# Editing a minibinder against eosinophil granule major basic protein 1

The target was eosinophil granule major basic protein 1 from the guinea pig, Cavia porcellus.

Target sequence: TRGYVMVGSARTFNEAQWVCQRCYRGNLASIHSFAFNYQVQCTSAGLNVAQVWIGGQLRGKGRCRRFVWVDRTVWNFAYWARGQPWGGRQRGRCVTLCARGGHWRRSHCGKRRPFVCTY

Starting binder sequence: DLIERDPFGDRVIHVDADLDLSPFPDAALRRPAGLEELLRYLRRKLRERPPGSRKARVIRLLMRLVRRAIRRLKAEEARQ

Backbone model:
């Protein structure tokens, strides 16, 4: 098993990934099961935060767009909120986890949010 | 309290790798009965830790949230 850290300070997606890499020798978290998703959701509630960055990004163009984890593990699980991830282009290409319900949403990568690192 | 400060002064919660939830299938964690089994498991793990340890505090946080989830799901079942 691996550990994780929920960081309560708000940073952009790229800044958050940099912190995970440099300070924790890890990445923004990839999530591969509901059990781990549930743990992240519970921890976000412990910091009283509403949405946190996780390590998902939508990459590519047009019909070739696909979701990837920044830690390069396989995209084999998702827990999207109703109406996600598809929709208008202005939803953003980075992925958050909502503390209420544990569901994921797309968000603009420049927004500043708390985040979770795995290591 | 679980909240600590990292080297940047940011509020953080560290969660150790000691808790392994792999015995609980994803479908079970969506139902009151499966969450009740998880709660029993967490109670056993809590008893294995020194009182007041960080690992014990993490387990207590998870147990609180599991209890809340059980109550919510049971209330939803009763309305149907």

All structures and binding outcomes here were predicted by computer rather than measured.

## Around the target's Phe34 and Tyr38

Trial 1 took the starting binder as the reference, the best design so far, and changed Arg30 to Lys. The arginine had rested against target Phe34 and Tyr79. Predicted affinity was essentially unchanged, and the edit was not kept. Lysine only grazed Tyr79, which suggested that the arginine's packing contributed little.

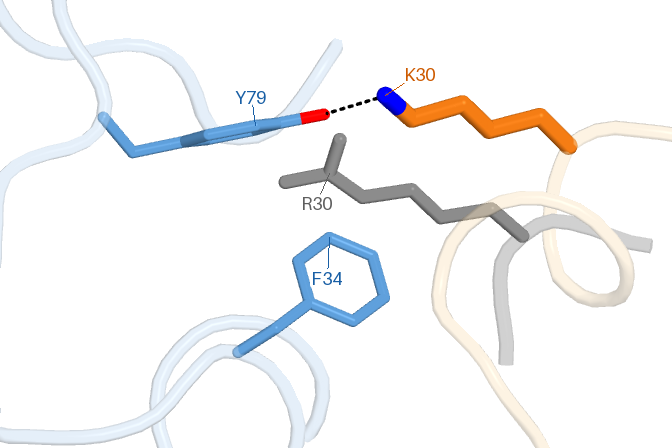
Arg30 to Lys beside target Phe34 and Tyr79, with the old side chain gray, the new one orange and target residues blue. Each close-up shows one of several predicted models, with close polar atoms joined by dashes; the text goes by what most predictions agree on, which may be fewer bonds.

Trial 2 changed Leu21 to Phe in a binder loop, where the leucine had touched target Gln39. The edit was predicted to stabilize the complex and entered the reference. Phenylalanine reached target Ala35, Tyr38 and Gln39, and the backbones of binder residues 19 and 21 both hydrogen-bonded to Gln39. The broad ring probably covered this helical surface more fully and settled the loop against it.

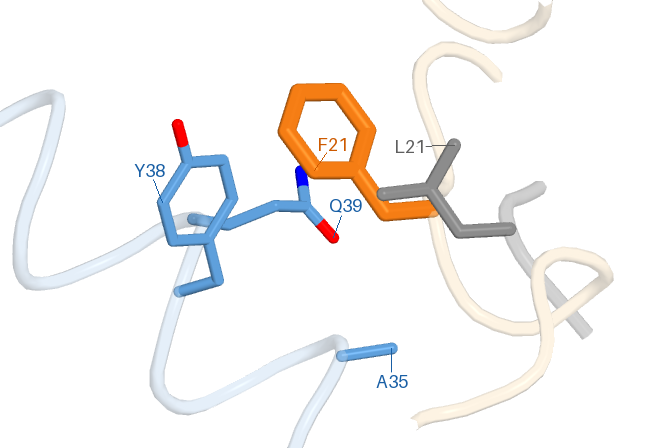
Leu21 to Phe with target Ala35, Tyr38 and Gln39.

## The target's N-terminal strand and neighboring helix

Trial 3 combined His14 to Arg, Ala17 to Pro and Val66 to Gln. Histidine had contacted target Val5, Tyr24 and Tyr119, alanine had met target Thr1 and Arg2, and valine had brushed target Tyr38. Predicted affinity was much higher, and all three edits were carried forward. Arginine kept only Tyr24, proline lay against target Arg2 and Gly3, and glutamine both packed against and hydrogen-bonded to Tyr38. A stiffer loop and the new bond were plausible contributors, but their shares could not be separated.

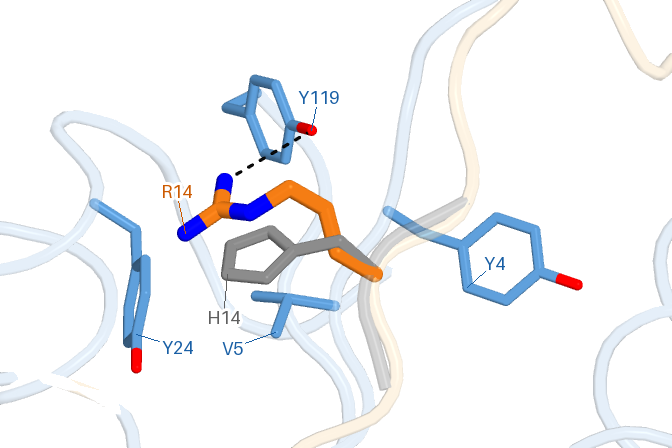
His14 to Arg among target Tyr4, Val5, Tyr24 and Tyr119.

Trial 4 paired Pro17 to Tyr, beside target Arg2 and Gly3, with Leu29 to Met, where the binder's first helix met target Phe34, Ala35 and Tyr38. The pair was expected to hurt binding greatly and was dropped. Tyrosine added contacts, including a hydrogen bond to target Gln39, but methionine held only Ala35, and binder residues 19 and 21 lost their backbone bonds to Gln39. The new contacts may have displaced more useful ones.

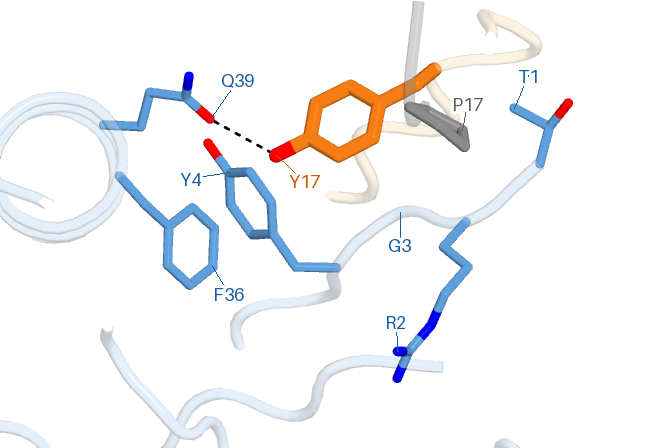
Pro17 to Tyr near target Arg2, Gly3, Tyr4 and Gln39.

Trial 5 changed Asp26 to Asn in the binder's first helix, next to target Phe34. Predicted affinity was lower, so aspartate stayed. Asparagine still touched Phe34, although binder Arg30 lost that contact and binder Leu29 left target Ala35. These small shifts did not clearly explain the result.

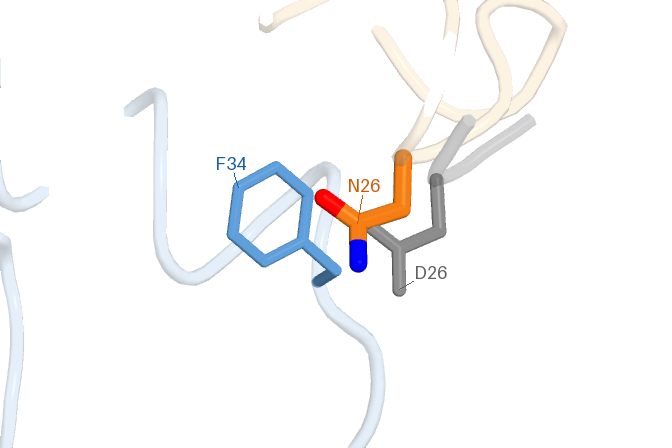
Asp26 to Asn beside target Phe34.

Trial 6 brought together Ile13 to Tyr, Arg30 to Met and Gln66 to Val. Isoleucine had paired its backbone with target Met6 while nestling against target Thr43, Gly46 and Leu47. Arginine had contacted target Phe34 and Tyr79, and glutamine target Tyr38. The set was predicted to destabilize the complex severely and was discarded. The binder could not be placed reliably, leaving no contacts to interpret. Crowding by tyrosine was one possible cause.

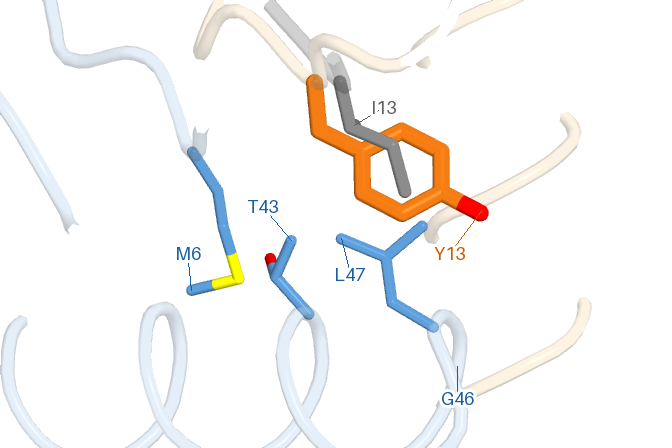
Ile13 to Tyr with target Met6, Thr43, Gly46 and Leu47.

In trial 7, Val15 to Leu accompanied Phe21 to Tyr and Gln66 to Phe. Valine had lain against target Tyr4, while the other two residues shared target Tyr38. Predicted affinity was much lower, and the reference stood. Leucine additionally reached target Gln39 and Thr43, but binder Tyr21 lost Tyr38, and binder Phe66 had no polar side-chain group to bond with it. A looser hold on that target ring may have outweighed the gains.

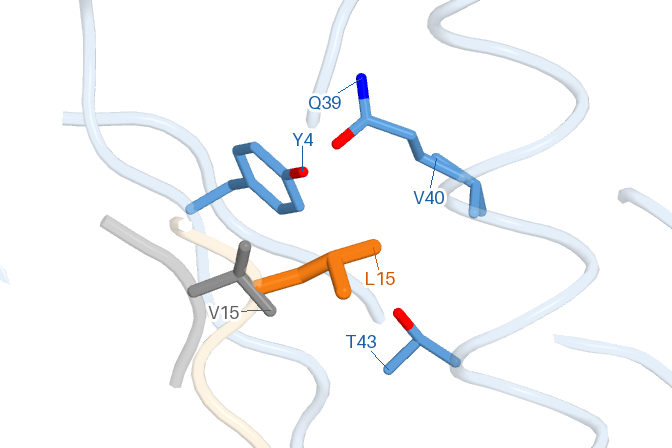
Val15 to Leu near target Tyr4, Gln39, Val40 and Thr43.

## The helical face from Phe34 to Ala45

Trial 8 changed Asp26 to Leu, beside target Phe34, and Leu65 to Ile, beside target Cys42 and Ala45. Together they were expected neither to help nor to hurt, and were not kept. Both new side chains retained their partners. Binder Leu29 and Arg30 lost the same contacts as in trial 5, so neither those losses nor removal of the negative charge readily explained that earlier outcome.

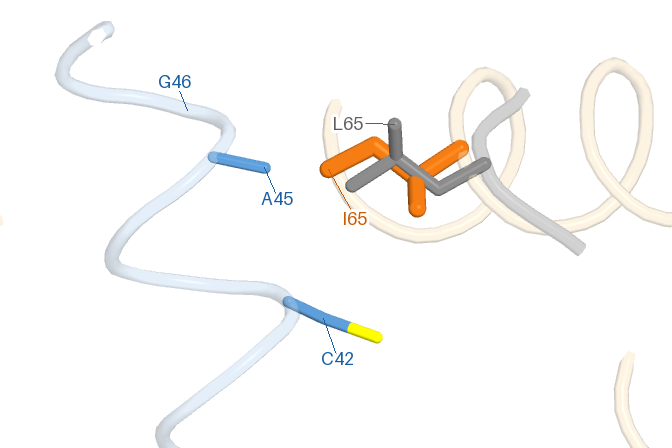
Leu65 to Ile with target Cys42, Ala45 and Gly46.

Trial 9 made one edit in the binder's third helix, Gln66 to Thr, where glutamine had packed against and hydrogen-bonded to target Tyr38. This was predicted to destabilize the complex strongly, and glutamine remained. Threonine preserved the bond but not the packing. Binder Leu29 also left Tyr38, and the loop's backbone bonds to target Gln39 disappeared. Glutamine's length probably allowed both interactions at a spacing that suited its neighbors.

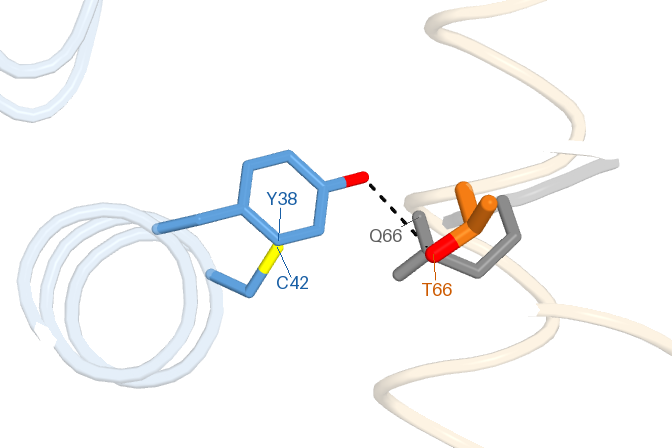
Gln66 to Thr beside target Tyr38 and Cys42.

Trial 10 combined Pro17 to Ala, Leu29 to Lys and Leu62 to Gln. On the target, proline had touched Arg2 and Gly3, the first leucine Phe34, Ala35 and Tyr38, and the second Cys42. The combination was expected to hurt and was set aside. Alanine kept only Arg2, lysine kept only Phe34, and glutamine scarcely reached the target. Polar replacements for two leucines likely suited this largely nonpolar face less well.

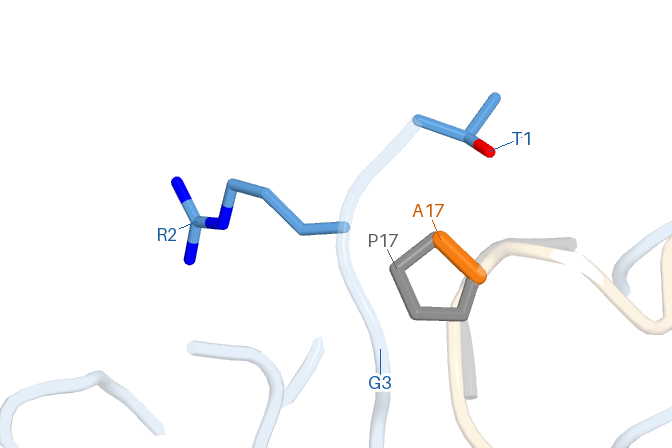
Pro17 to Ala near target Thr1, Arg2 and Gly3.

Trial 11 again changed Pro17 to Ala, beside target Arg2 and Gly3, now with Phe21 to Leu, removing the ring that spanned target Ala35, Tyr38 and Gln39. Predicted affinity was far lower, and neither edit was retained. Alanine made no lasting contact and leucine missed Tyr38. Either loss could have loosened the loop.

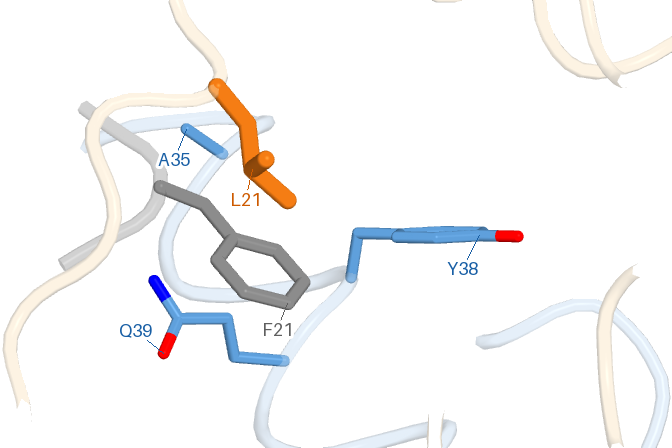
Phe21 to Leu with target Ala35, Tyr38 and Gln39.

## The paired strands and the surfaces on either side

Trial 12 changed Asp10 to Asn and Leu61 to Phe. Aspartate, on the binder's second strand, had contacted target Val7 and Ser9 and formed a salt bridge with target Arg11. Leucine had touched target Gly46. The pair was expected to help and became part of the reference. Asparagine gave up the salt bridge but hydrogen-bonded to target Tyr24 as well as Ser9, while phenylalanine covered target Ala45 and Gly46. Either the added bond or a ring lying over those small residues could have supplied the gain.

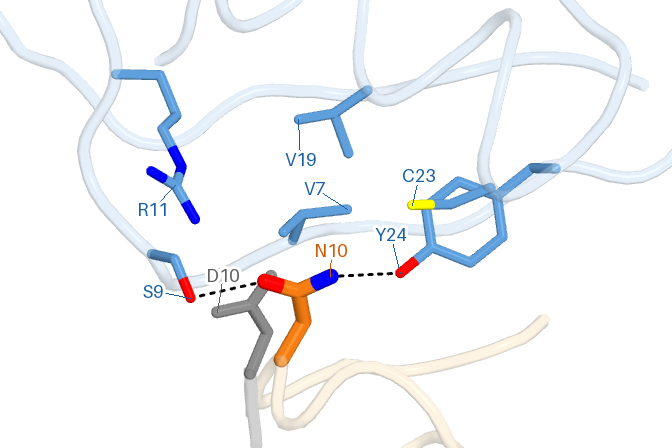
Asp10 to Asn among target Val7, Ser9, Arg11 and Tyr24.

Trial 13 introduced Asn10 to Val, Leu29 to Ile and Leu62 to Phe. Asparagine had bonded to target Ser9 and Tyr24, and the leucines had covered target Phe34, Ala35, Tyr38 and Cys42 between them. Predicted affinity was lower, leaving the reference in place. Valine lost both bonds and isoleucine kept only Tyr38, although phenylalanine added target Thr43. Binder Asp6 and Phe8 also let go of target Tyr24 and Cys23, respectively, so loosening at this edge may have contributed.

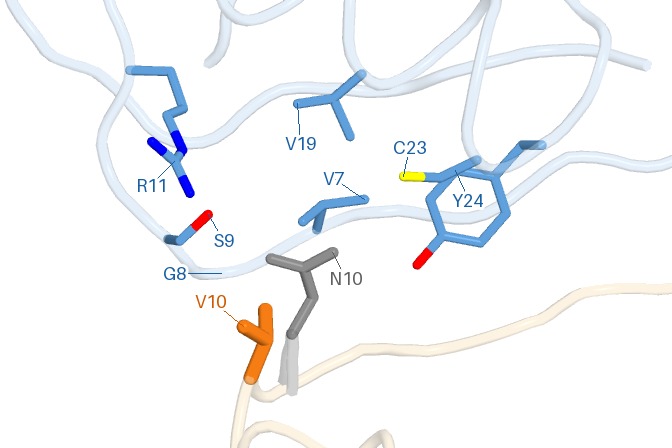
Asn10 to Val near target Val7, Ser9, Cys23 and Tyr24.

Trial 14 paired Arg14 to Trp, against target Val5, with Pro17 to Ala, against target Arg2 and Gly3. Predicted affinity hardly moved, and the reference was retained. Tryptophan added target Tyr24 and Tyr119, while alanine lost Gly3. The effects may have cancelled, or both may have been small.

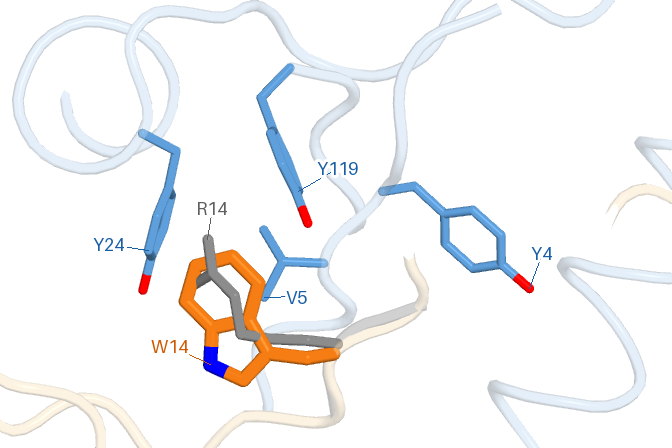
Arg14 to Trp with target Tyr4, Val5, Tyr24 and Tyr119.

Trial 15 changed binder Arg11 to Ala, Ile13 to Phe and Ser22 to Lys. The first two had paired their backbones with target Gly8 and Met6, isoleucine also touching target Thr43, Gly46 and Leu47. Serine had skimmed target Thr1 and Ala35. The edits were expected to hurt substantially and were dropped. Backbone pairing survived and lysine remained peripheral, but phenylalanine missed Gly46, and binder Phe61 and Leu62 lost target Ala45 and Cys42, respectively. As suspected in trial 6, a ring at position 13 may have been too bulky, though neither trial tested it alone.

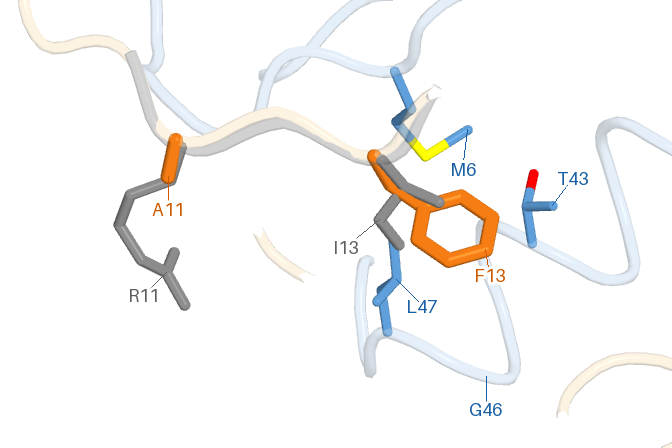
Ile13 to Phe and Arg11 to Ala, with target Met6, Thr43, Gly46 and Leu47.

Trial 16 tested Phe21 to Leu by itself, where the ring met target Ala35, Tyr38 and Gln39. It was predicted to destabilize the complex greatly, so phenylalanine stayed. Leucine lost the Tyr38 contact and the backbone bond to Gln39. Together with trial 2, this suggested that the ring anchored the loop, and that its removal could have accounted for trial 11.

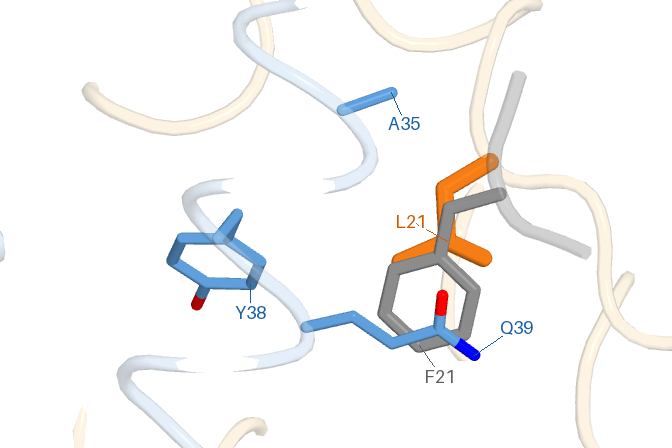
Phe21 to Leu beside target Ala35, Tyr38 and Gln39.

## Around the target's Cys23 and Ala45

Trial 17 combined Phe8 to His, Leu19 to Ile and Leu65 to Gln. The old residues had contacted target Cys23, Gln39 and Cys42, respectively. Predicted affinity was higher, and all three edits joined the reference. Histidine stayed against Cys23 and added a hydrogen bond to its backbone. Isoleucine preserved a backbone bond to Gln39, while glutamine only brushed target Cys42 and Ala45. Histidine's polar ring offered a plausible explanation, but its effect was not isolated.

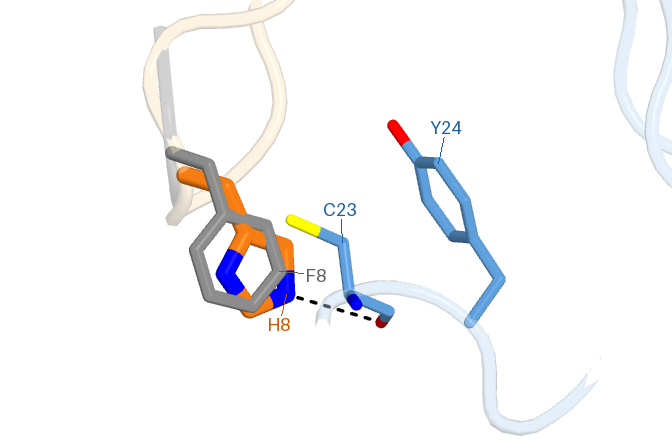
Phe8 to His beside target Cys23 and Tyr24.

Trial 18 made the edits Asp6 to Tyr, Pro17 to His and Gln65 to Trp. Aspartate had hydrogen-bonded to target Tyr24, proline had touched target Gly3, and glutamine had grazed target Cys42 and Ala45. The set was expected to hurt markedly and was not kept. Tyrosine moved onto target Val19 and Cys23, histidine met target Arg2, and tryptophan lay on Cys42 and Ala45. Binder His8 lost Cys23 altogether, so tyrosine may have displaced its neighbor while forfeiting the Tyr24 bond.

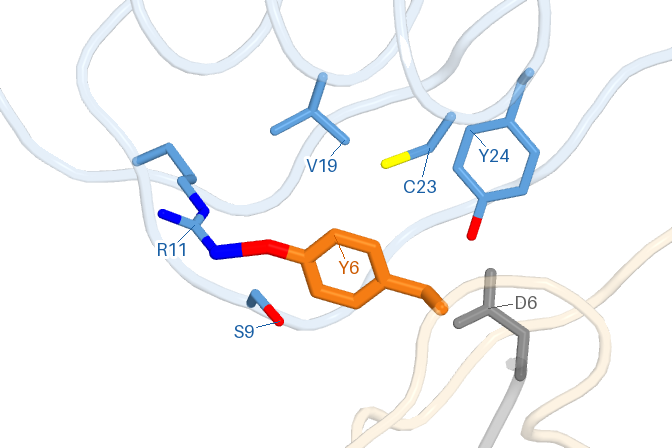
Asp6 to Tyr near target Val19, Cys23 and Tyr24.

Trial 19 changed Arg30 to Leu, beside target Phe34, and Phe61 to Asp, over target Ala45 and Gly46. Predicted affinity was much lower, and the reference held. Leucine kept Phe34, but aspartate made no stable contact. The likelier cause was replacing a broad ring with a short, charged group on a surface offering it no countercharge.

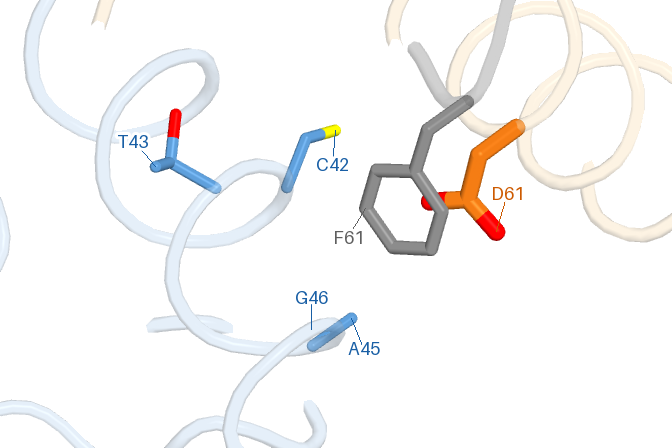
Phe61 to Asp with target Cys42, Thr43, Ala45 and Gly46.

## The whole interface

The best design came from trial 17 and also carried the edits of trials 2, 3 and 12. Its predicted affinity was much higher than the starting binder's, and its interface was modelled with confidence.

Final binder sequence: DLIERDPHGNRVIRVDPDIDFSPFPDAALRRPAGLEELLRYLRRKLRERPPGSRKARVIRFLMRQQRRAIRRLKAEEARQ

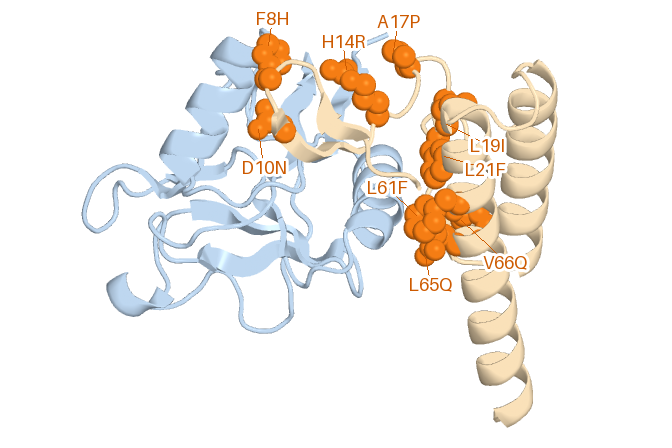
The final complex, with the target pale blue, the binder pale orange and side chains that differ from the start as orange spheres.

The predictions favored a binder strand paired with target Met6 and Gly8, alongside close packing around target Tyr38. Single edits gave the clearest support to an aromatic Phe21 and a long, hydrogen-bonding Gln66 on the binder. Combined edits pointed less firmly to an aliphatic Ile13, nonpolar Leu29, Phe61 and Leu62, and polar Asp6, His8 and Asn10 bonding around target Cys23 and Tyr24.

The predictions disfavored shortening binder residues 21 or 66 and placing asparagine at 26. Designs with a ring at 13 or a charge at 29 or 61 also fared worse, although other edits always accompanied these. Larger side chains that added contacts were no guarantee of higher predicted affinity, particularly when neighboring contacts were lost.